The target is an acyl carrier protein of polyketide-8 synthase from an Acidobacteriota bacterium, possibly one domain of the full protein.

Target sequence: MTLDEAQVAKIRTLIAEIIEVEEDQIGPQTRFEDLGADSLRAIEIMAQLEKTFGVSIHQDRLAEMTTLQGVCTVMQGSPPEEVKACGVTAS

Starting binder, a nanobody numbered sequentially along its chain: QVQLQESGGGLVQAGGSLRLSCTVSGRTSSTFTLGWFRQAAGKGREFVAAMKWSIDMTYHTDSVKGRFTISKDSAKNTMYLQMNSLKPEDTAVYYCAHSSGRIRSLIRGEPVNWGQGTQVTVSS

Predicted complex (target, then binder):
Amino acid sequence: MTLDEAQVAKIRTLIAEIIEVEEDQIGPQTRFEDLGADSLRAIEIMAQLEKTFGVSIHQDRLAEMTTLQGVCTVMQGSPPEEVKACGVTAS
Amino acid sequence: QVQLQESGGGLVQAGGSLRLSCTVSGRTSSTFTLGWFRQAAGKGREFVAAMKWSIDMTYHTDSVKGRFTISKDSAKNTMYLQMNSLKPEDTAVYYCAHSSGRIRSLIRGEPVNWGQGTQVTVSS
């Protein structure tokens, strides 16, 4: 999918809700495990993103979803070698 | 002060459908959670479904996944619970709940405002 700034903000809010931190603690390359997230929270993030955005995320990409930047790359359907910035290039 | 008003409960045969409504009034933050809980006779109140209002993030308990859908109408400040394929075990008083906190805090039953409840009865 194509991600604009509003959708990236929704993704950040969703992740913050799941791992129970403030949104401003989540920078593009902040590792969720450094904020206290475990593998159960990572699976929950994937499931909630699929449901909230109506997308299908292949389970083998879960390992890439450790930062907001990784999540955005997966959400946009980009292969792991083509990392994409989370909407920051437009600002 | 948040006020919650449920409606839409009633008697329905097994396999039928009902839509519950919960209208929110009063002042609340821009980031709040609404949920549905139910209480069958002689049992404790249990979580059914919830949503984070600002981002449409939703949770459902396992026993209702695929049958119940939570949604909202932002213009009317109203949350809905569409209940399909109803079973006699869904019979309960259904409560709307509000929290200014995180969705997990609401699921745990921690600091919420409650509505008065609406009875749902599913006959066999």
């Amino acid at each position: 999918m194509t991600l604009d700034e509003a959708q990236v903000a929704k993704i950040r809010t969703l992740i913050a809700e799941i791992i129970e931190v403030e949104e401003d603690q989540i920078g593009p390359q902040t590792r969720f495990e450094d904020l206290g997230a475990d593998s159960l929270r990572a699976i929950e993030i994937m499931a909630q993103l699929e449901k909230t955005f109506g997308v299908s995320i292949h389970q083998d990409r879960l390992a890439e979803m450790t930062t907001l930047q990784g999540v955005c790359t997966v959400m946009q359907g980009s292969p792991p070698e083509e990392v994409k910035a989370c909407g920051v290039t437009a600002s | 002060q948040v006020q919650l008003q449920e409606s839409g409960g009633g008697l329905v045969q097994a396999g039928g459908s009902l839509r519950l409504s919960c209208t929110v009034s009063g002042r609340t933050s821009s980031t709040f959670t609404l949920g549905w809980f139910r209480q069958a006779a002689g049992k404790g109140r249990e979580f059914v479904a919830a949503m984070k209002w600002s981002i449409d993030m939703t949770y459902h308990t396992d026993s209702v996944k695929g049958r119940f859908t939570i949604s909202k109408d932002s213009a009317k400040n109203t949350m809905y619970l569409q209940m399909n394929s109803l079973k006699p075990e869904d019979t309960a008083v259904y409560y709307c709940a509000h929290s200014s906190g995180r969705i997990r805090s609401l699921i745990r039953g921690e600091p919420v405002n409650w509505g008065q409840g609406t009875q749902v009865t599913v006959s066999s």

The target's site includes helical residues K10, T13, L14, A16, E17, I18, R41, E44, Q48, K51 and T52, and loop residues E20, V21 and E22. All structures and binding effects here are predicted by computation, and none is measured. Mutations are always in the nanobody, and the residues they contact are the target's. Each mutant is made from, and compared with, the incumbent, the best design so far.

## Mutant 1

Q: In CDR2, D56 grazes K10 and T52, while Y59 hydrogen-bonds to E44 and rests on Q48. In CDR3, R102 lies against E17, E20 and V21, hydrogen-bonds to V21's backbone and salt-bridges E22. What does D56R/Y59R/R102K do?

A: It is expected to hurt badly. No reliable pose emerges, and the mutations cannot be judged separately.

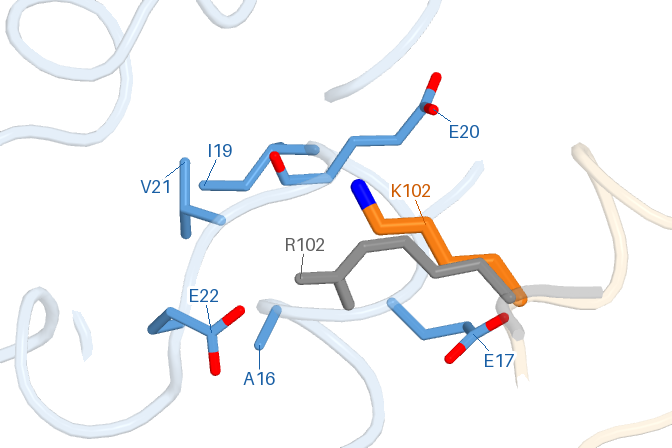
R102K overlaid on the earlier pose near E17, E20, V21 and E22, with the old side chain gray, the new orange and the target blue. Dashes in these pictures mark polar contacts in a single prediction; the description keeps to bonds found in a majority of the models.

## Mutant 2

Q: T58 in CDR2 hydrogen-bonds to Q48 and K51, and Y59 to E44. R104 in CDR3 salt-bridges E20 and E44, close to the like-charged R41. How does T58S/Y59R/R104L fare?

A: It should hurt greatly. The binding mode is uncertain, though losing polar partners for E44 may contribute.

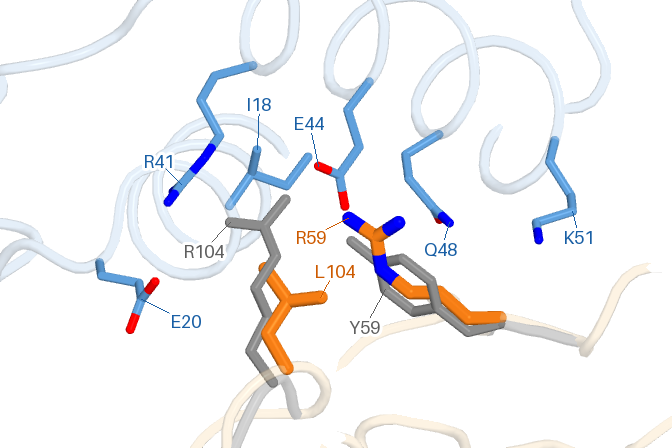
R104L and Y59R overlaid on the earlier pose near E20, R41, E44 and Q48.

## Mutant 3

Q: What happens when Y59L alone replaces the tyrosine touching E44 and Q48?

A: Predicted binding is about unchanged, and the incumbent stays. L59 only brushes Q48 and K51, and R104 loses its salt bridge to E20. The tyrosine's hydrogen bond appears dispensable here.

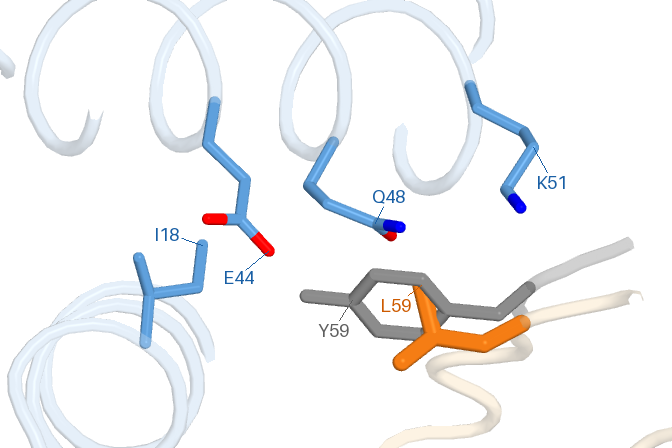
Y59L beside E44, Q48 and K51.

## Mutant 4

Q: M57 in CDR2 nestles against L14, E17, I18 and Q48. What is the effect of M57V?

A: This single mutation is expected to hurt severely, leaving no dependable pose. Short, branched valine probably cannot reach across the partly hydrophobic patch that methionine covers.

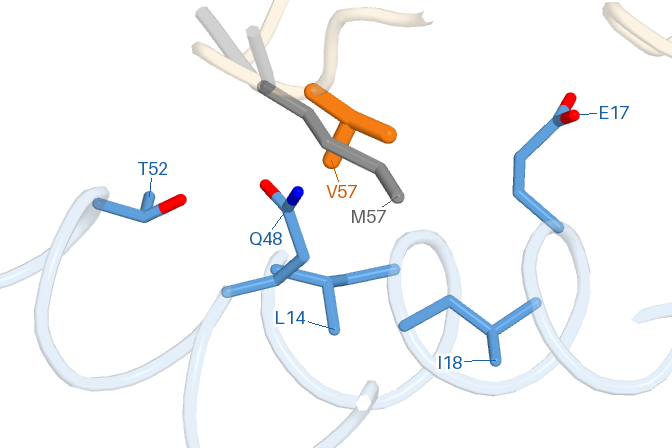
M57V with L14, E17, I18 and Q48.

## Mutant 5

Q: I55 in CDR2 sits against K10, T13 and L14. In CDR3, I103's backbone hydrogen-bonds to E17, and R108 salt-bridges E20. What comes of I55M/I103L/R108Q?

A: The prediction is that it hurts heavily. Glutamine gives up the charge that pairs with E20, but without a credible complex the cause stays open.

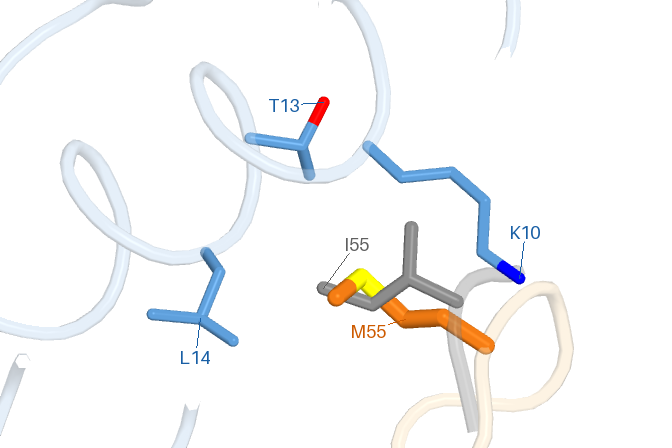
I55M with K10, T13 and L14.

## Mutant 6

Q: R102 spans E17, E20, V21 and E22, and I103's backbone binds E17. What about R102H/I103P?

A: Expect it to hurt a great deal. The model settles on no pose. Proline has no backbone NH to donate, which could break the link to E17, although its effect is not isolated.

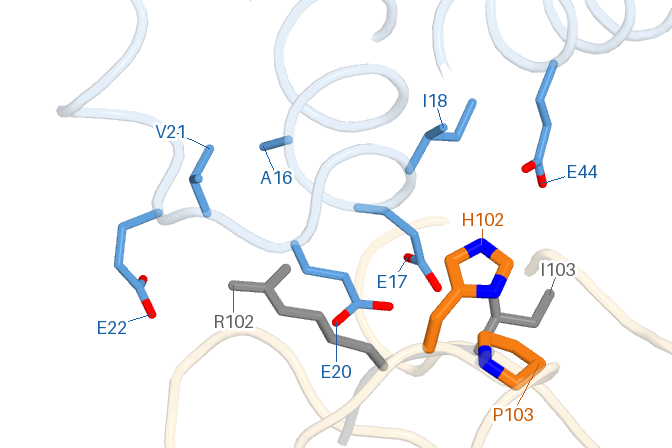
R102H and I103P near E17, E20, V21 and E22.

## Mutant 7

Q: R104 pairs with E20 and E44 and lies near R41. What does R104F change?

A: It is expected to help, and becomes the incumbent. F104 forms no salt bridges but lies against I18 and E20. Added packing on I18 may outweigh the lost charge pairs, and relief from R41's repulsion could also contribute.

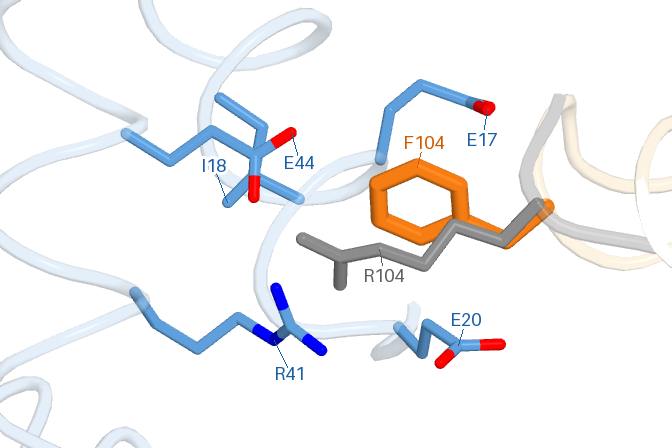
R104F among I18, E20, R41 and E44.

## Mutant 8

Q: I55 contacts K10, T13 and L14. How does I55M do alone?

A: It is predicted to hurt sharply, with no trustworthy pose. Methionine is also hydrophobic, so isoleucine's branched shape seems to matter. This mutation may have been enough to account for mutant 5.

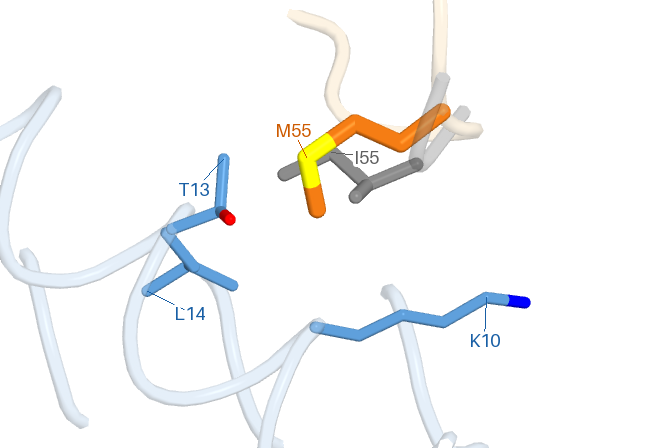
I55M beside K10, T13 and L14.

## Mutant 9

Q: G101 in CDR3 has no lasting target contact, and F104 rests on I18 and E20. What follows from G101A/F104K?

A: The pair is expected to help, and is carried forward. K104 keeps that packing, hydrogen-bonds to I18's backbone and salt-bridges E44. It sits near R41, so a positive charge is evidently tolerable there. Lysine may combine useful packing with charge pairing, but A101, still without steady contact, could contribute by shaping the loop.

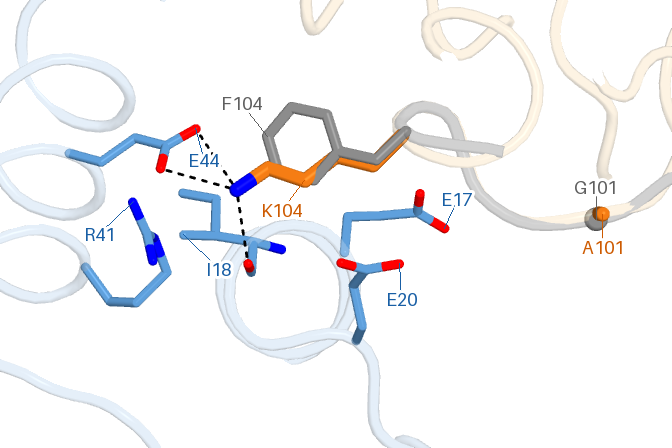
F104K and G101A near I18, E20, R41 and E44.

## Mutant 10

Q: D56 skims T52, while R102 covers E17, E20 and V21 and pairs with E22. Where does D56L/R102K lead?

A: It should hurt considerably, and no convincing pose is found. Keeping a positive charge at 102 does not suffice here, though D56L may be responsible.

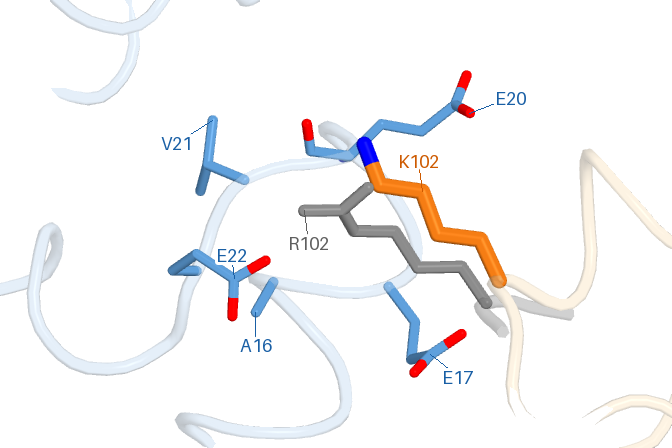
R102K overlaid on the earlier pose near E17, E20, V21 and E22.

## Mutant 11

Q: Y59 contacts E44 and Q48, R102 salt-bridges E22, and R108 salt-bridges E20. How does Y59W/R102S/R108Y compare?

A: It is expected to hurt markedly. The placement is unresolved, but stripping positive charge from beside the target's acidic loop is a plausible cause.

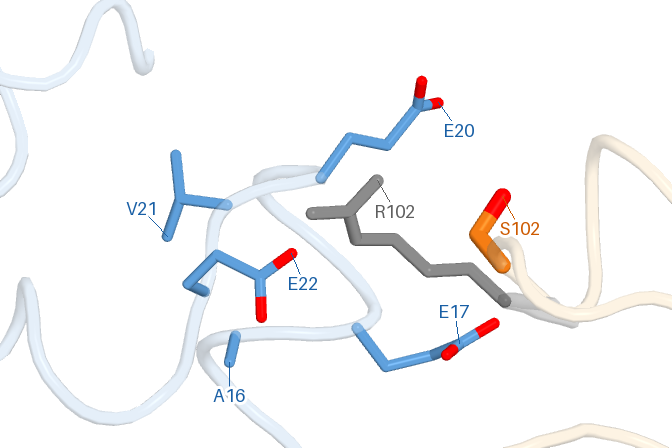
R102S with E17, E20, V21 and E22.

## Mutant 12

Q: I55 touches K10, T13 and L14, Y59 touches E44 and Q48, and R102 reaches from E17 to E22. What does I55V/Y59S/R102H do?

A: By prediction, it hurts badly. V55 misses L14, S59 has no steady contact, and T58 loses its backbone hydrogen bonds to Q48 and K51. H102 gives up E22 but hydrogen-bonds to E17 and V21's backbone. A loosened CDR2 may explain the decline.

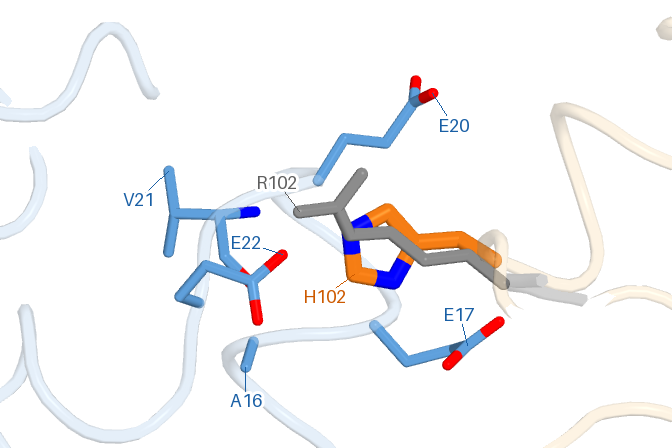
R102H beside E17, E20, V21 and E22.

## Mutant 13

Q: Y59 hydrogen-bonds to E44, while K104 salt-bridges it and contacts I18 and E20. What is the result of Y59F/K104H?

A: This pair is expected to hurt greatly. F59 retains only Q48, H104 makes just a hydrogen bond to E44, and I103 stops packing against E17. Since Y59L shed the hydroxyl harmlessly, K104H is the likelier cause, though it is not tested alone.

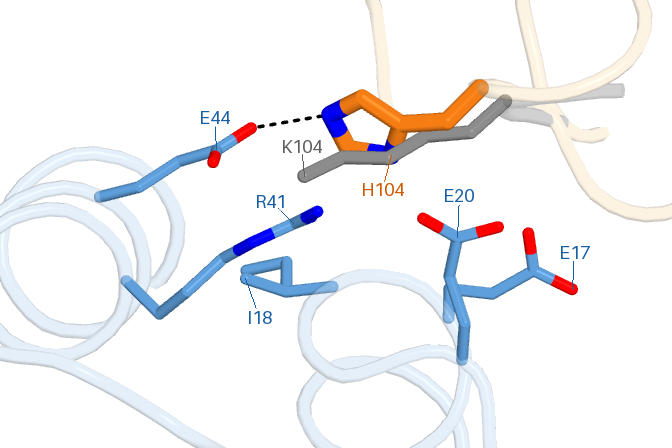
K104H near I18, E20, R41 and E44.

## Mutant 14

Q: D56 lightly touches T52, Y59 meets E44 and Q48, and R102 lies along E17, E20, V21 and E22. What happens with D56R/Y59S/R102S?

A: It should hurt severely, and yields no reliable complex. The small serines may leave too much of the site uncovered, and R56 may also interfere.

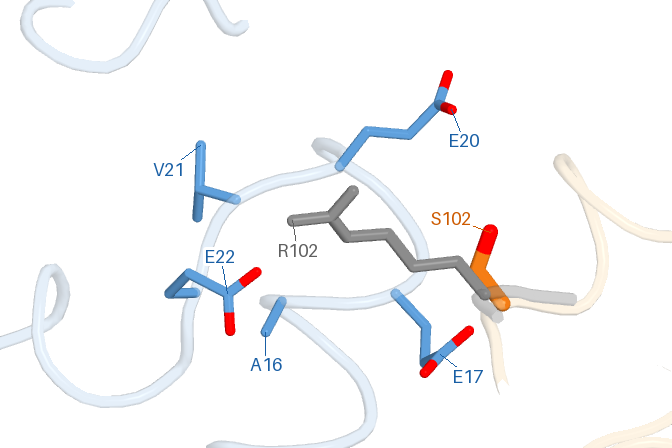
R102S overlaid on the earlier pose near E17, E20, V21 and E22.

## Mutant 15

Q: I55 rests on K10, T13 and L14, K104 contacts I18, E20 and E44, and I107 in CDR3 has no steady partner. What about I55V/K104R/I107E?

A: The expectation is that it hurts heavily. No firm pose shows why, but valine trims the packing at 55 and glutamate adds negative charge to a loop facing acidic residues.

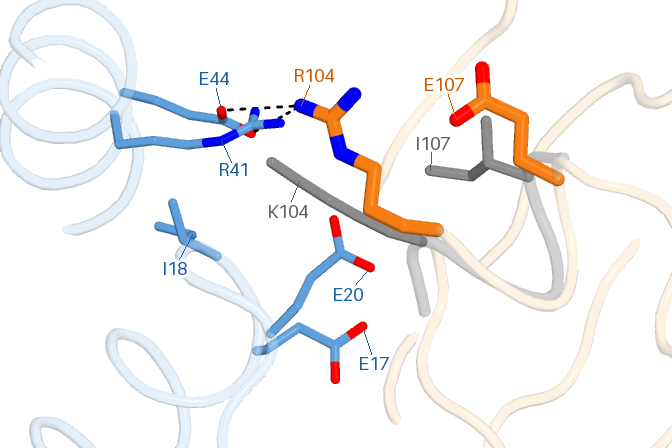
K104R and I107E with I18, E20, R41 and E44.

## Mutant 16

Q: R102 lies on E17, E20 and V21 and salt-bridges E22, while S105 and P111 in CDR3 lack steady contacts. How does R102H/S105Q/P111Y fare?

A: It is expected to help, and takes over as incumbent. H102 keeps the packing and trades the E22 salt bridge for a hydrogen bond to E17. Q105 grazes E20, Y111 has no lasting contact, and K104 loses its hydrogen bond to I18's backbone. These contacts do not clearly explain the gain. R102H also appears in mutants 6 and 12, so its companions evidently matter.

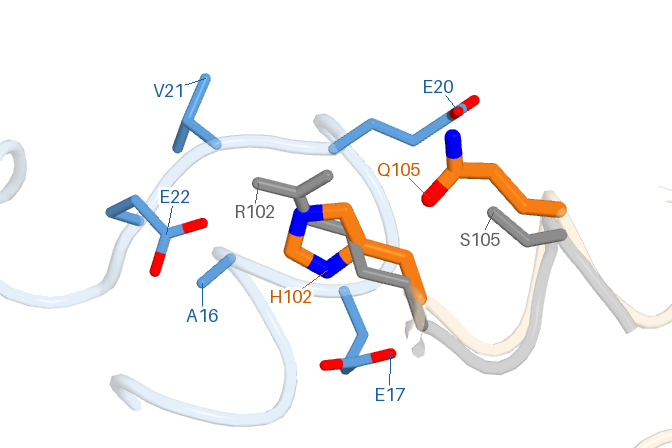
R102H and S105Q near E17, E20, V21 and E22.

## Mutant 17

Q: M57 lies against L14, E17, I18 and Q48, and R108 pairs with E20. What does M57R/R108N bring?

A: It is predicted to hurt a great deal, with no dependable pose. Placing a charge against L14 and I18, losing the E20 salt bridge, or both could be the cause.

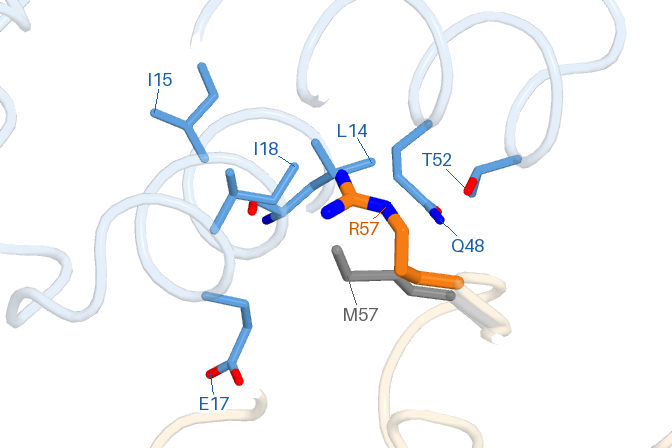
M57R overlaid on the earlier pose near L14, E17, I18 and Q48.

## Mutant 18

Q: I55 and M57 both touch L14, and I103 packs and hydrogen-bonds with E17. What is the effect of I55D/M57K/I103R?

A: Expect it to hurt drastically. No credible pose appears. Charged groups replace hydrophobic ones throughout, and burying them is probably costly.

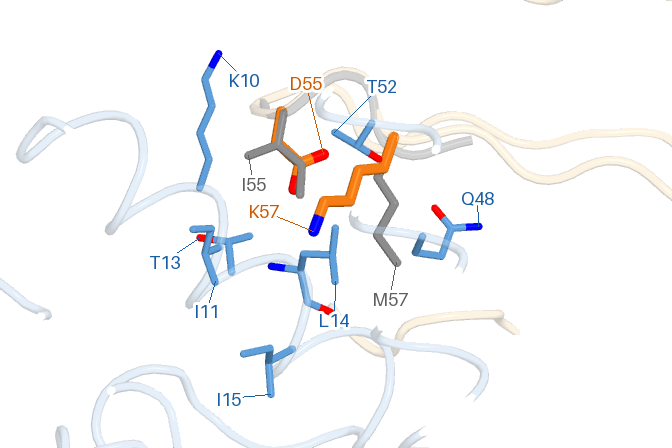
M57K and I55D overlaid on the earlier pose near K10, T13, L14 and Q48.

## Mutant 19

Q: K52 in CDR2 rests on E17 and forms a salt bridge with it. What does K52R do?

A: It is expected to hurt, and the incumbent stays. R52 makes the same contacts, so they do not explain the loss.

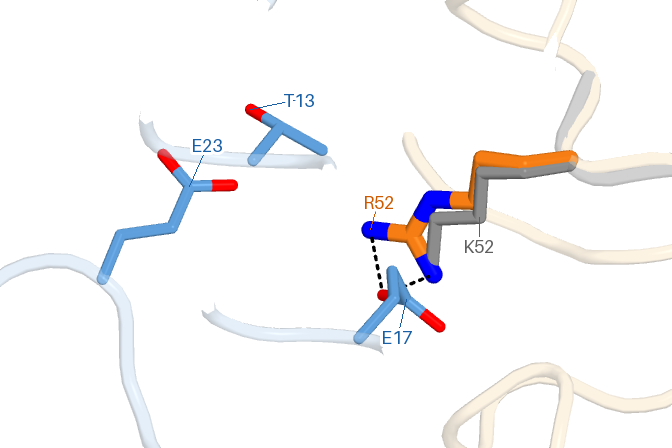
K52R with T13, E17 and E23.

## The overall best design

Mutant 16 is the best, carrying G101A/R102H/R104K/S105Q/P111Y relative to the start. Its predicted binding is far better than the starting design's, and its modelled interface is moderately confident.

Final sequence: QVQLQESGGGLVQAGGSLRLSCTVSGRTSSTFTLGWFRQAAGKGREFVAAMKWSIDMTYHTDSVKGRFTISKDSAKNTMYLQMNSLKPEDTAVYYCAHSSAHIKQLIRGEYVNWGQGTQVTVSS

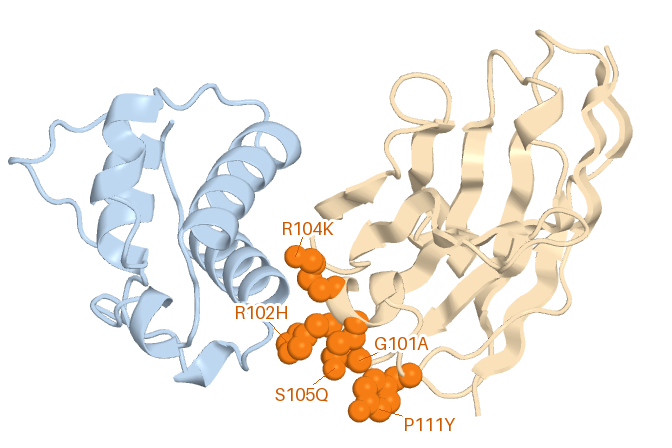
The final complex, with the target pale blue, the binder pale orange and side chains that differ from the start as orange spheres.

## What this target wants

In CDR2, the predictions favor hydrophobic side chains of particular shapes: branched I55 on the target's K10, T13 and L14, and long M57 across L14, E17, I18 and Q48. They prefer lysine to arginine at 52 for pairing with E17. Every incumbent keeps T58, which hydrogen-bonds to Q48 and K51, while position 59 accepts leucine as well as tyrosine.

In CDR3, the predictions favor packing combined with polar partners for the target's glutamates. H102 and the backbone of I103 hydrogen-bond to E17, K104 salt-bridges E44, and R108 pairs with E20. At 104, phenylalanine outperforms arginine, and lysine together with A101 does better still. The contributions of A101, H102, Q105 and Y111 are never isolated.

The clearest mutations to avoid are I55M, M57V and, less severely, K52R, each predicted to hurt alone. Charges at 55 or 57, proline at 103, serine or lysine at 102 and replacements for R108 are also disfavored, but only on the evidence of combined mutations.